User: What surface does this antibody Fv cover on its target, a NIPSNAP domain-containing protein from Pseudomonadota?

Target: MYVEERMYRLKPGTAADYLKCYENEGMKIQLKHLPHMVGYYFTEVGTLNMVVHMWAYESLDQRERCRAAMYADPAWNAYLEKSRGFLETQETRMMKCAPFFVERLKKMLAAVA

Starting design: VH: EVQLVESGGGLVQPKGSLKLSCAASGFKFENLGMNWVRQAPGKGLEWVARIYDEADGYVTYYADSVKDRFTISRDDSQSMLYLQMNNLKTEDTAMYYCVRLAFDYWGQGTSVTVSS VL: DIQMTQSPASLSASVGETVTITCRASGNIYDVLAWFQQKQGKSPQLLVYNADTLLDGVPSRFSGSGSGTQYSLKINSLQPEDFGSYYCQHNEYKPATFGGGTKLEIK

The predicted pose of the binder on its target:
Amino acid sequence: MYVEERMYRLKPGTAADYLKCYENEGMKIQLKHLPHMVGYYFTEVGTLNMVVHMWAYESLDQRERCRAAMYADPAWNAYLEKSRGFLETQETRMMKCAPFFVERLKKMLAAVA
Amino acid sequence: EVQLVESGGGLVQPKGSLKLSCAASGFKFENLGMNWVRQAPGKGLEWVARIYDEADGYVTYYADSVKDRFTISRDDSQSMLYLQMNNLKTEDTAMYYCVRLAFDYWGQGTSVTVSS
Amino acid sequence: DIQMTQSPASLSASVGETVTITCRASGNIYDVLAWFQQKQGKSPQLLVYNADTLLDGVPSRFSGSGSGTQYSLKINSLQPEDFGSYYCQHNEYKPATFGGGTKLEIK
């Protein structure tokens, strides 16, 4: 079980507009292609203008296939056309789920499905 | 309205060079990746090269048949996509299309003929 | 590298007929497959993506299906404007690969 953490630094003052754009125009498309949204957060205190979101995969191969399908979707590309302008930088981190958390994470993901 | 207009094609001798251009309008070009695709006369489609946008680090990829001879690049301030083609071969003779990342919009193409 | 084998290479049919074009991948492509139409002297146009999803504005007489390594494009009740060439495509983050094409001609 892998979890990808994606970290966006947004242009100052644009986090609320980004989140609204994602909710209204991007989220449904992304959930069609990516198997499990683990979390979606923005900074309240500390390093401001950050969005952090996490996705679970059974394998790195699954991640590559799911993301390839997403980029092949014209609706996703229409969303990117609007949303890219909010970003200053983006980073990603691939993590393994700690052994003791695997079953907890699976239960949490099944409960929202 | 999305428009992609290719230019720069023509007749060139083997081992020569050409630079193709694609003028984009009707969308935020700087926010999307782009492709070049070619089609030899009477033949099928062949993907040539891809460049991602700034958010994805402008990463480039090439078909094996053109690697080290062709260079894809972009100028986001002018909404232009380019293909620099060096050391041209007769098998590079084709119509060259400028194409958006998801292949949802194609230009009309520019013709390249490599012949002695 | 994934190779795409498209069949038949050419097909003759009459207006009103139903035809099926097939595309076989050399390995599992997990439904990351598109279909394109190219009319004589024109640029290709996207019809279907992700194996079975029609692009908005594409007539419902077109349908895509398949999984794994076998995929099909079906055109019900052919119209005069449907004649031309059809290509399947597998698209990855890095490369894109097209099938060899199918020329659909009026009988």

Advisor: It covers a mostly helical patch, where Tyr71, Pro74 and several alanines lie among charged residues such as Asp73, Glu81 and Arg84. Antibody residues are marked VH or VL and numbered sequentially along each chain; unmarked residues are the target's. All structures and changes in binding here come from computation, not measurement.

User: What does lysine in place of VL Tyr93 do?

Advisor: Predicted affinity rises, and this becomes the running best. The CDR-L3 tyrosine rests against Tyr71, whereas lysine finds no lasting partner, so the contacts don't explain the gain.

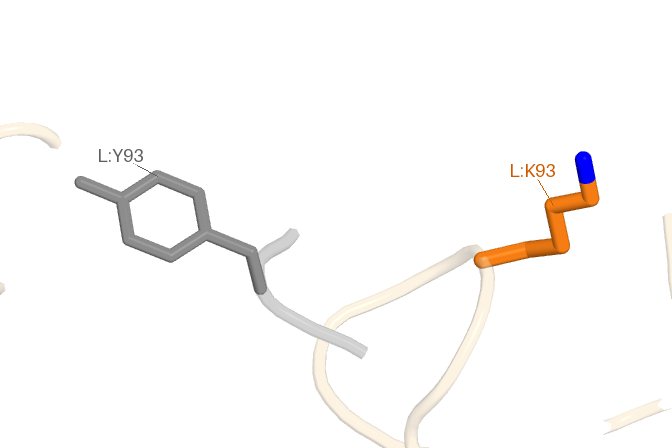
Lysine (orange) in place of VL Tyr93 (gray), with the old binder overlaid on the new pose and no target residue (blue in close-ups) near enough to draw. Each close-up shows one of several predicted models, with close polar atoms joined by dashes; some don't hold up in repeat predictions, and the text doesn't count them.

User: And tryptophan in place of VL Tyr49?

Advisor: It underperforms in silico, so tyrosine stays. Both rings at this framework position lie against Asp73 and Pro74, but tryptophan loses the hydrogen bond to Asp73. VL Asn50 also loses its bond to the Ala69 backbone. The larger ring may fit this polar spot poorly.

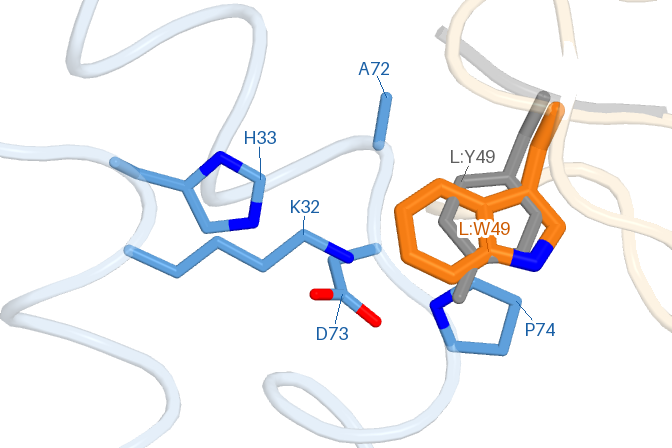
Tryptophan in place of VL Tyr49, beside target Asp73 and Pro74.

User: How about arginine in place of VH Asp53?

Advisor: That is predicted to destabilize the complex greatly, and is dropped. The CDR-H2 aspartate forms a salt bridge with Arg84, while the variant cannot be placed reliably. Turning attraction into repulsion is the likely cause.

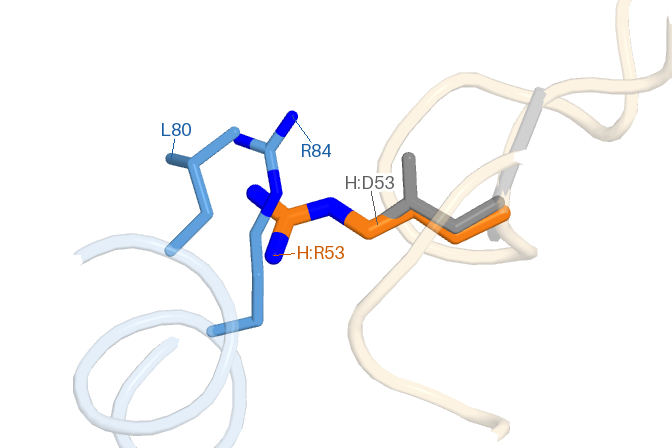
Arginine in place of VH Asp53, overlaid on the earlier pose near target Leu80 and Arg84.

User: What about alanine in place of VL Asn91?

Advisor: Predicted affinity hardly moves, and asparagine stays. This CDR-L3 residue only grazes Ala68 and Ala72, and alanine still grazes Ala68, so there seems little to lose.

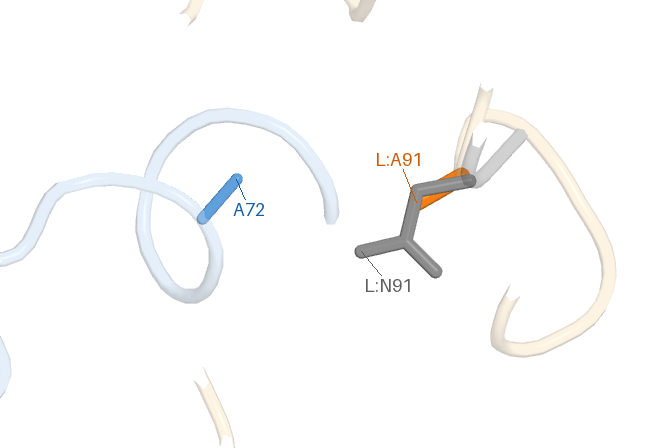
Alanine in place of VL Asn91, near target Ala72.

User: And arginine in place of VH Asn31?

Advisor: The modelled interaction gets stronger, and arginine joins the running best. Both CDR-H1 residues hydrogen-bond to the Glu81 backbone and lie against Glu81 and Arg84. With those contacts unchanged, the gain may come from positive charge near the acidic Glu81.

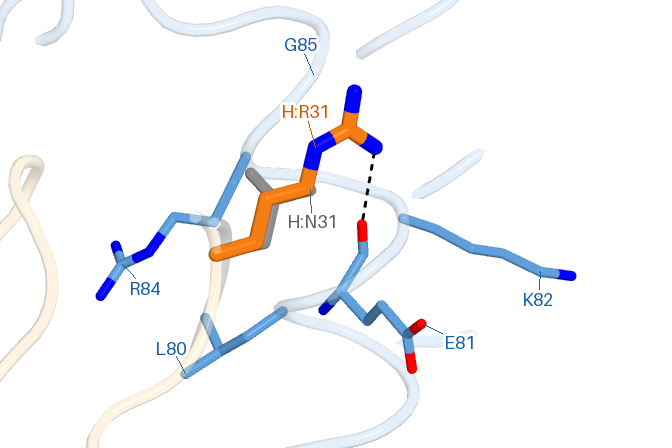
Arginine in place of VH Asn31, beside target Glu81 and Arg84.

User: What happens with glutamate in place of VH Arg31?

Advisor: Predicted affinity falls sharply, so arginine stays. Where arginine engages Glu81 and Arg84, the glutamate variant has no dependable binding geometry. Repulsion from Glu81 would fit both rounds at this position.

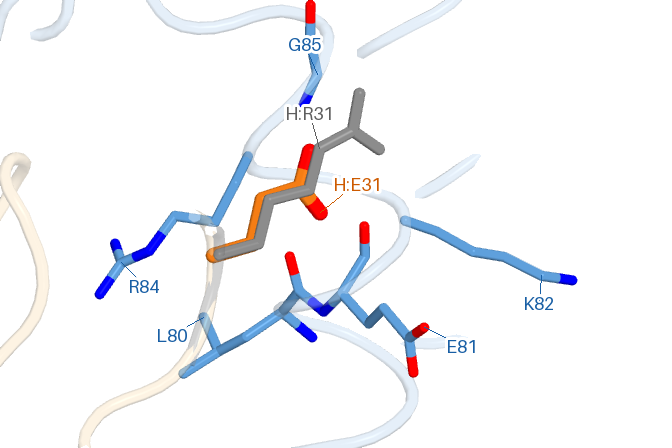
Glutamate in place of VH Arg31, overlaid on the earlier pose near target Glu81 and Arg84.

User: How does proline in place of VH Ala102 fare?

Advisor: It is computed to be highly unfavorable and is discarded. In CDR-H3, alanine touches Pro74; proline adds Ala72 and Asn77, and VH Arg31 gains a hydrogen bond to the Lys82 backbone. However, Tyr71 loses its hydrogen bond with VH Asp56 and its packing with VH Leu101, while VH Asp104 leaves Pro74. Proline's rigid ring may distort the loop at its neighbors' expense.

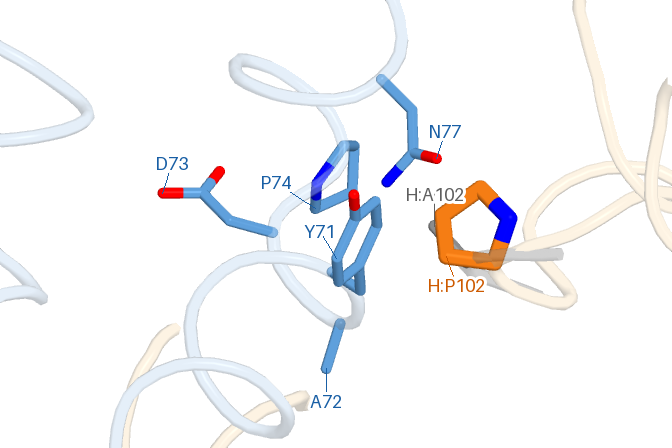
Proline in place of VH Ala102, near target Ala72, Pro74 and Asn77.

User: What about leucine in place of VH Ala55, with phenylalanine in place of VL Asn91?

Advisor: The pair is predicted to stabilize the complex, and both are carried forward. In CDR-H2, leucine keeps alanine's contact with Arg84 and backbone hydrogen bond to Gln90, and also nestles against Leu87, Thr89 and Gln90. Phenylalanine turns glancing contacts into packing against Ala68, Tyr71 and Ala72.

Elsewhere, VH Arg100 gains a salt bridge with Glu81, while VL Tyr49 loses its hydrogen bond to Asp73 and VL Glu92 leaves Arg65. Burying more nonpolar surface plausibly helps, but neither replacement can be credited alone.

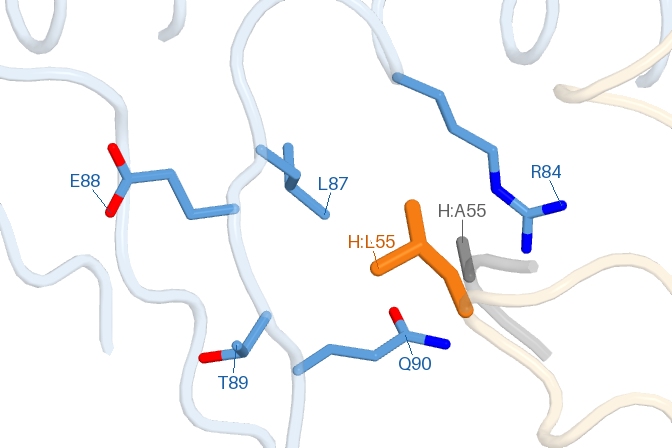
Leucine in place of VH Ala55, beside target Arg84, Leu87, Thr89 and Gln90.

User: And tyrosine in place of VH Leu55?

Advisor: It performs about equally in silico, so leucine remains. Tyrosine adds a hydrogen bond to the Arg84 backbone but gives up packing against Thr89 and Gln90. The links from VH Asp56 to Gln90 and VH Arg100 to Glu81 also go, so gains and losses may cancel.

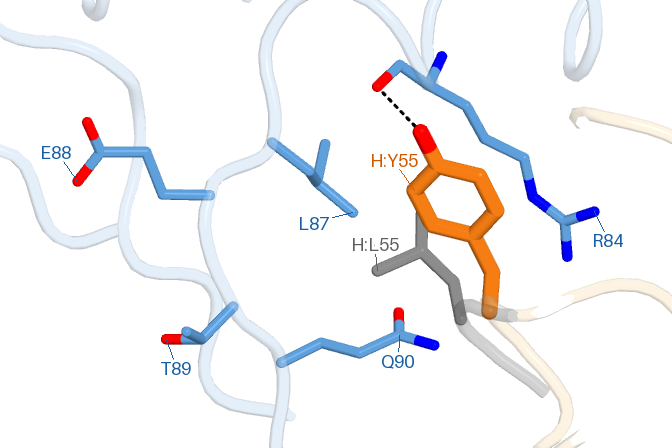
Tyrosine in place of VH Leu55, beside target Arg84, Leu87 and Gln90.

User: What of histidine in place of VH Leu55, with arginine in place of VH Ala102?

Advisor: The modelled interaction gets much weaker, and neither is kept. The leucine lies against Leu87 and its neighbors, and the alanine against Ala72 and Pro74, but the variant yields no trustworthy arrangement. Arginine may be too bulky for alanine's niche, though its effect cannot be separated from histidine's.

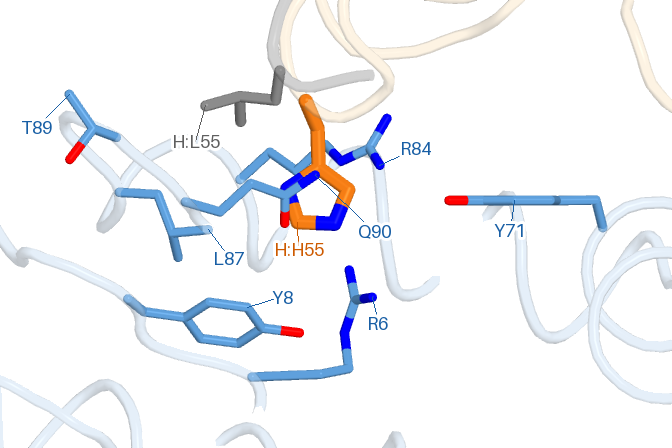
Histidine in place of VH Leu55, overlaid on the earlier pose near target Arg84, Leu87 and Gln90.

User: How about tyrosine in place of VL Lys93, with serine in place of VL Pro95?

Advisor: Together they outperform the running best in silico, and both are kept. The replacement of lysine removes a positive charge near Arg63, and tyrosine settles against Glu64 and Tyr71. VH Tyr52 now meets Tyr71 too. Neither proline nor serine steadily touches the target. Since the first round favors lysine, tyrosine's value probably depends on its surroundings, perhaps a loop relaxed by serine or the nearby VL Phe91.

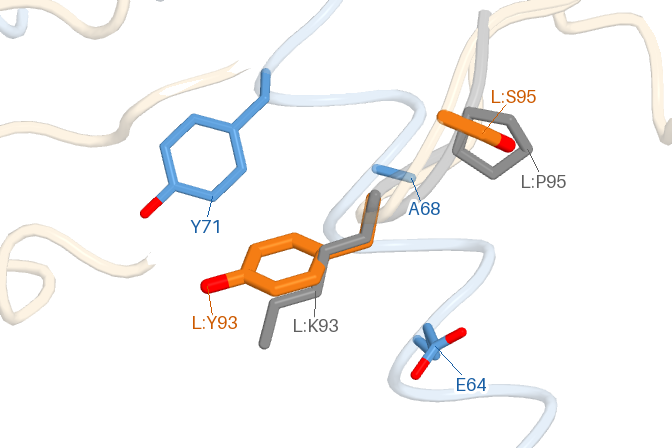
Tyrosine in place of VL Lys93 and serine in place of VL Pro95, with target Glu64, Ala68 and Tyr71.

User: And threonine in place of VH Leu55?

Advisor: It is computed to be roughly neutral, and leucine stays. Threonine still contacts Arg84 and Gln90 but not Leu87 or Thr89, and VH Asp56 loses its hydrogen bond to Gln90. Leucine's extra reach therefore seems dispensable.

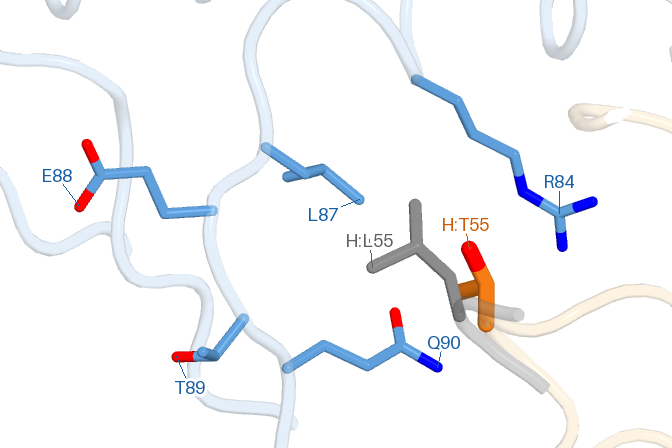
Threonine in place of VH Leu55, near target Arg84, Leu87 and Gln90.

User: What about threonine in place of VH Asp104, with asparagine in place of VL Tyr49?

Advisor: The modelled interaction is about as strong as before, so neither is adopted. Both positions still touch Pro74, although asparagine loses tyrosine's contact with Asp73. VH Ala102 shifts from Pro74 to Asn77, VH Tyr52 leaves Tyr71, and VH Arg31 loses a backbone hydrogen bond to Arg84. The contacts don't show why these losses cost so little.

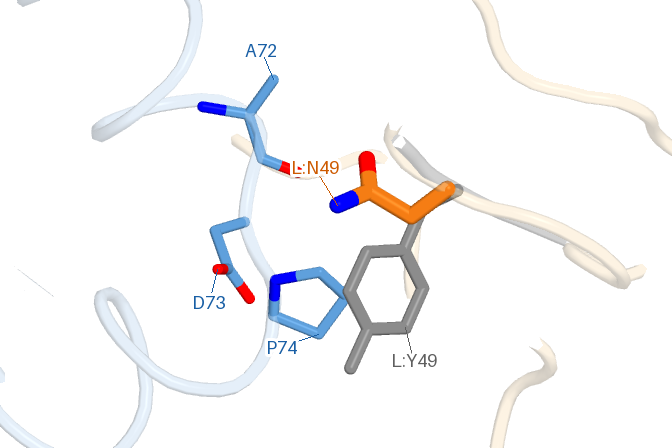
Asparagine in place of VL Tyr49, beside target Ala72, Asp73 and Pro74.

User: What does glycine in place of VL Glu92 do?

Advisor: Predicted affinity stays about level, and the running best stands. Either residue only brushes Ala68, suggesting that this CDR-L3 side chain contributes little.

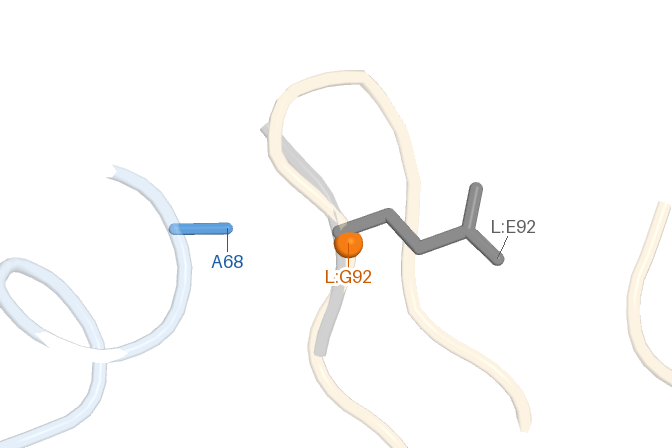
Glycine in place of VL Glu92, near target Ala68.

User: And arginine in place of VH Leu101, with leucine in place of VL Asn50?

Advisor: This pair underperforms badly in silico and is dropped. Arginine keeps the CDR-H3 contact with Tyr71 but brings positive charge close to Arg84. In CDR-L2, leucine trades a hydrogen bond to Asp73 for packing against Ala69, Ala72 and Asp73. VH Arg31 gains contact with Gly85 but loses its backbone bond to Arg84, while VH Leu32 leaves Asn77 and VH Tyr52 leaves Tyr71. Charge repulsion and a poorly partnered Asp73 could each be responsible.

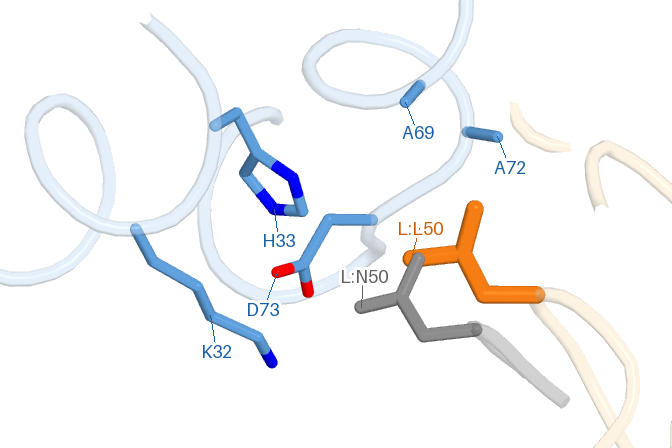
Leucine in place of VL Asn50, near target Ala69, Ala72 and Asp73.

User: Which design is best overall?

Advisor: It is the one that differs from the start by VH Arg31, VH Leu55, VL Phe91 and VL Ser95. It far outperforms the starting design in silico, with a confidently modelled interface.

Final design: VH: EVQLVESGGGLVQPKGSLKLSCAASGFKFERLGMNWVRQAPGKGLEWVARIYDELDGYVTYYADSVKDRFTISRDDSQSMLYLQMNNLKTEDTAMYYCVRLAFDYWGQGTSVTVSS VL: DIQMTQSPASLSASVGETVTITCRASGNIYDVLAWFQQKQGKSPQLLVYNADTLLDGVPSRFSGSGSGTQYSLKINSLQPEDFGSYYCQHFEYKSATFGGGTKLEIK

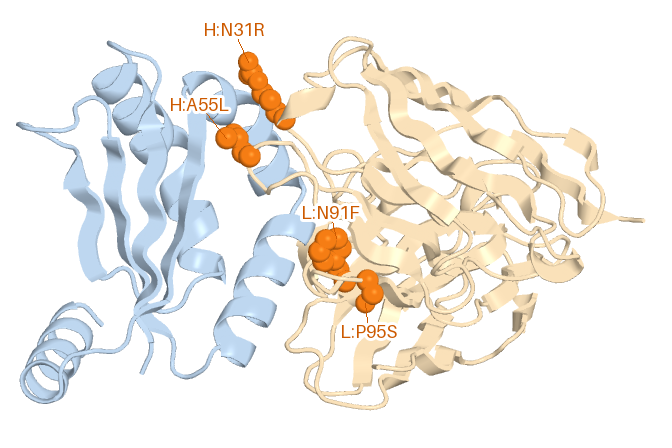
The final complex, with the target pale blue, the binder pale orange and side chains that differ from the start as orange spheres.

User: What does this target want from a binder?

Advisor: The predictions favor complementary charges: VH Asp53 and VH Asp56 against Arg84, and VH Arg31 beside Glu81. They also favor aromatic and nonpolar cover around Tyr71, supplied by VH Tyr52, VH Leu101, VL Phe91 and VL Tyr93, the last alongside VL Ser95, though individual contributions are unresolved. Near Asp73 and Pro74, the preferred design keeps a small VH Ala102, a polar VL Asn50 and VL Tyr49. VH position 55 accepts leucine, tyrosine or threonine, each keeping the backbone bond to Gln90.

The predictions disfavor arginine at VH 53, glutamate at VH 31, proline at VH 102 and tryptophan at VL 49. Arginine at VH 101 or VH 102 also looks risky, though each appears only alongside another replacement.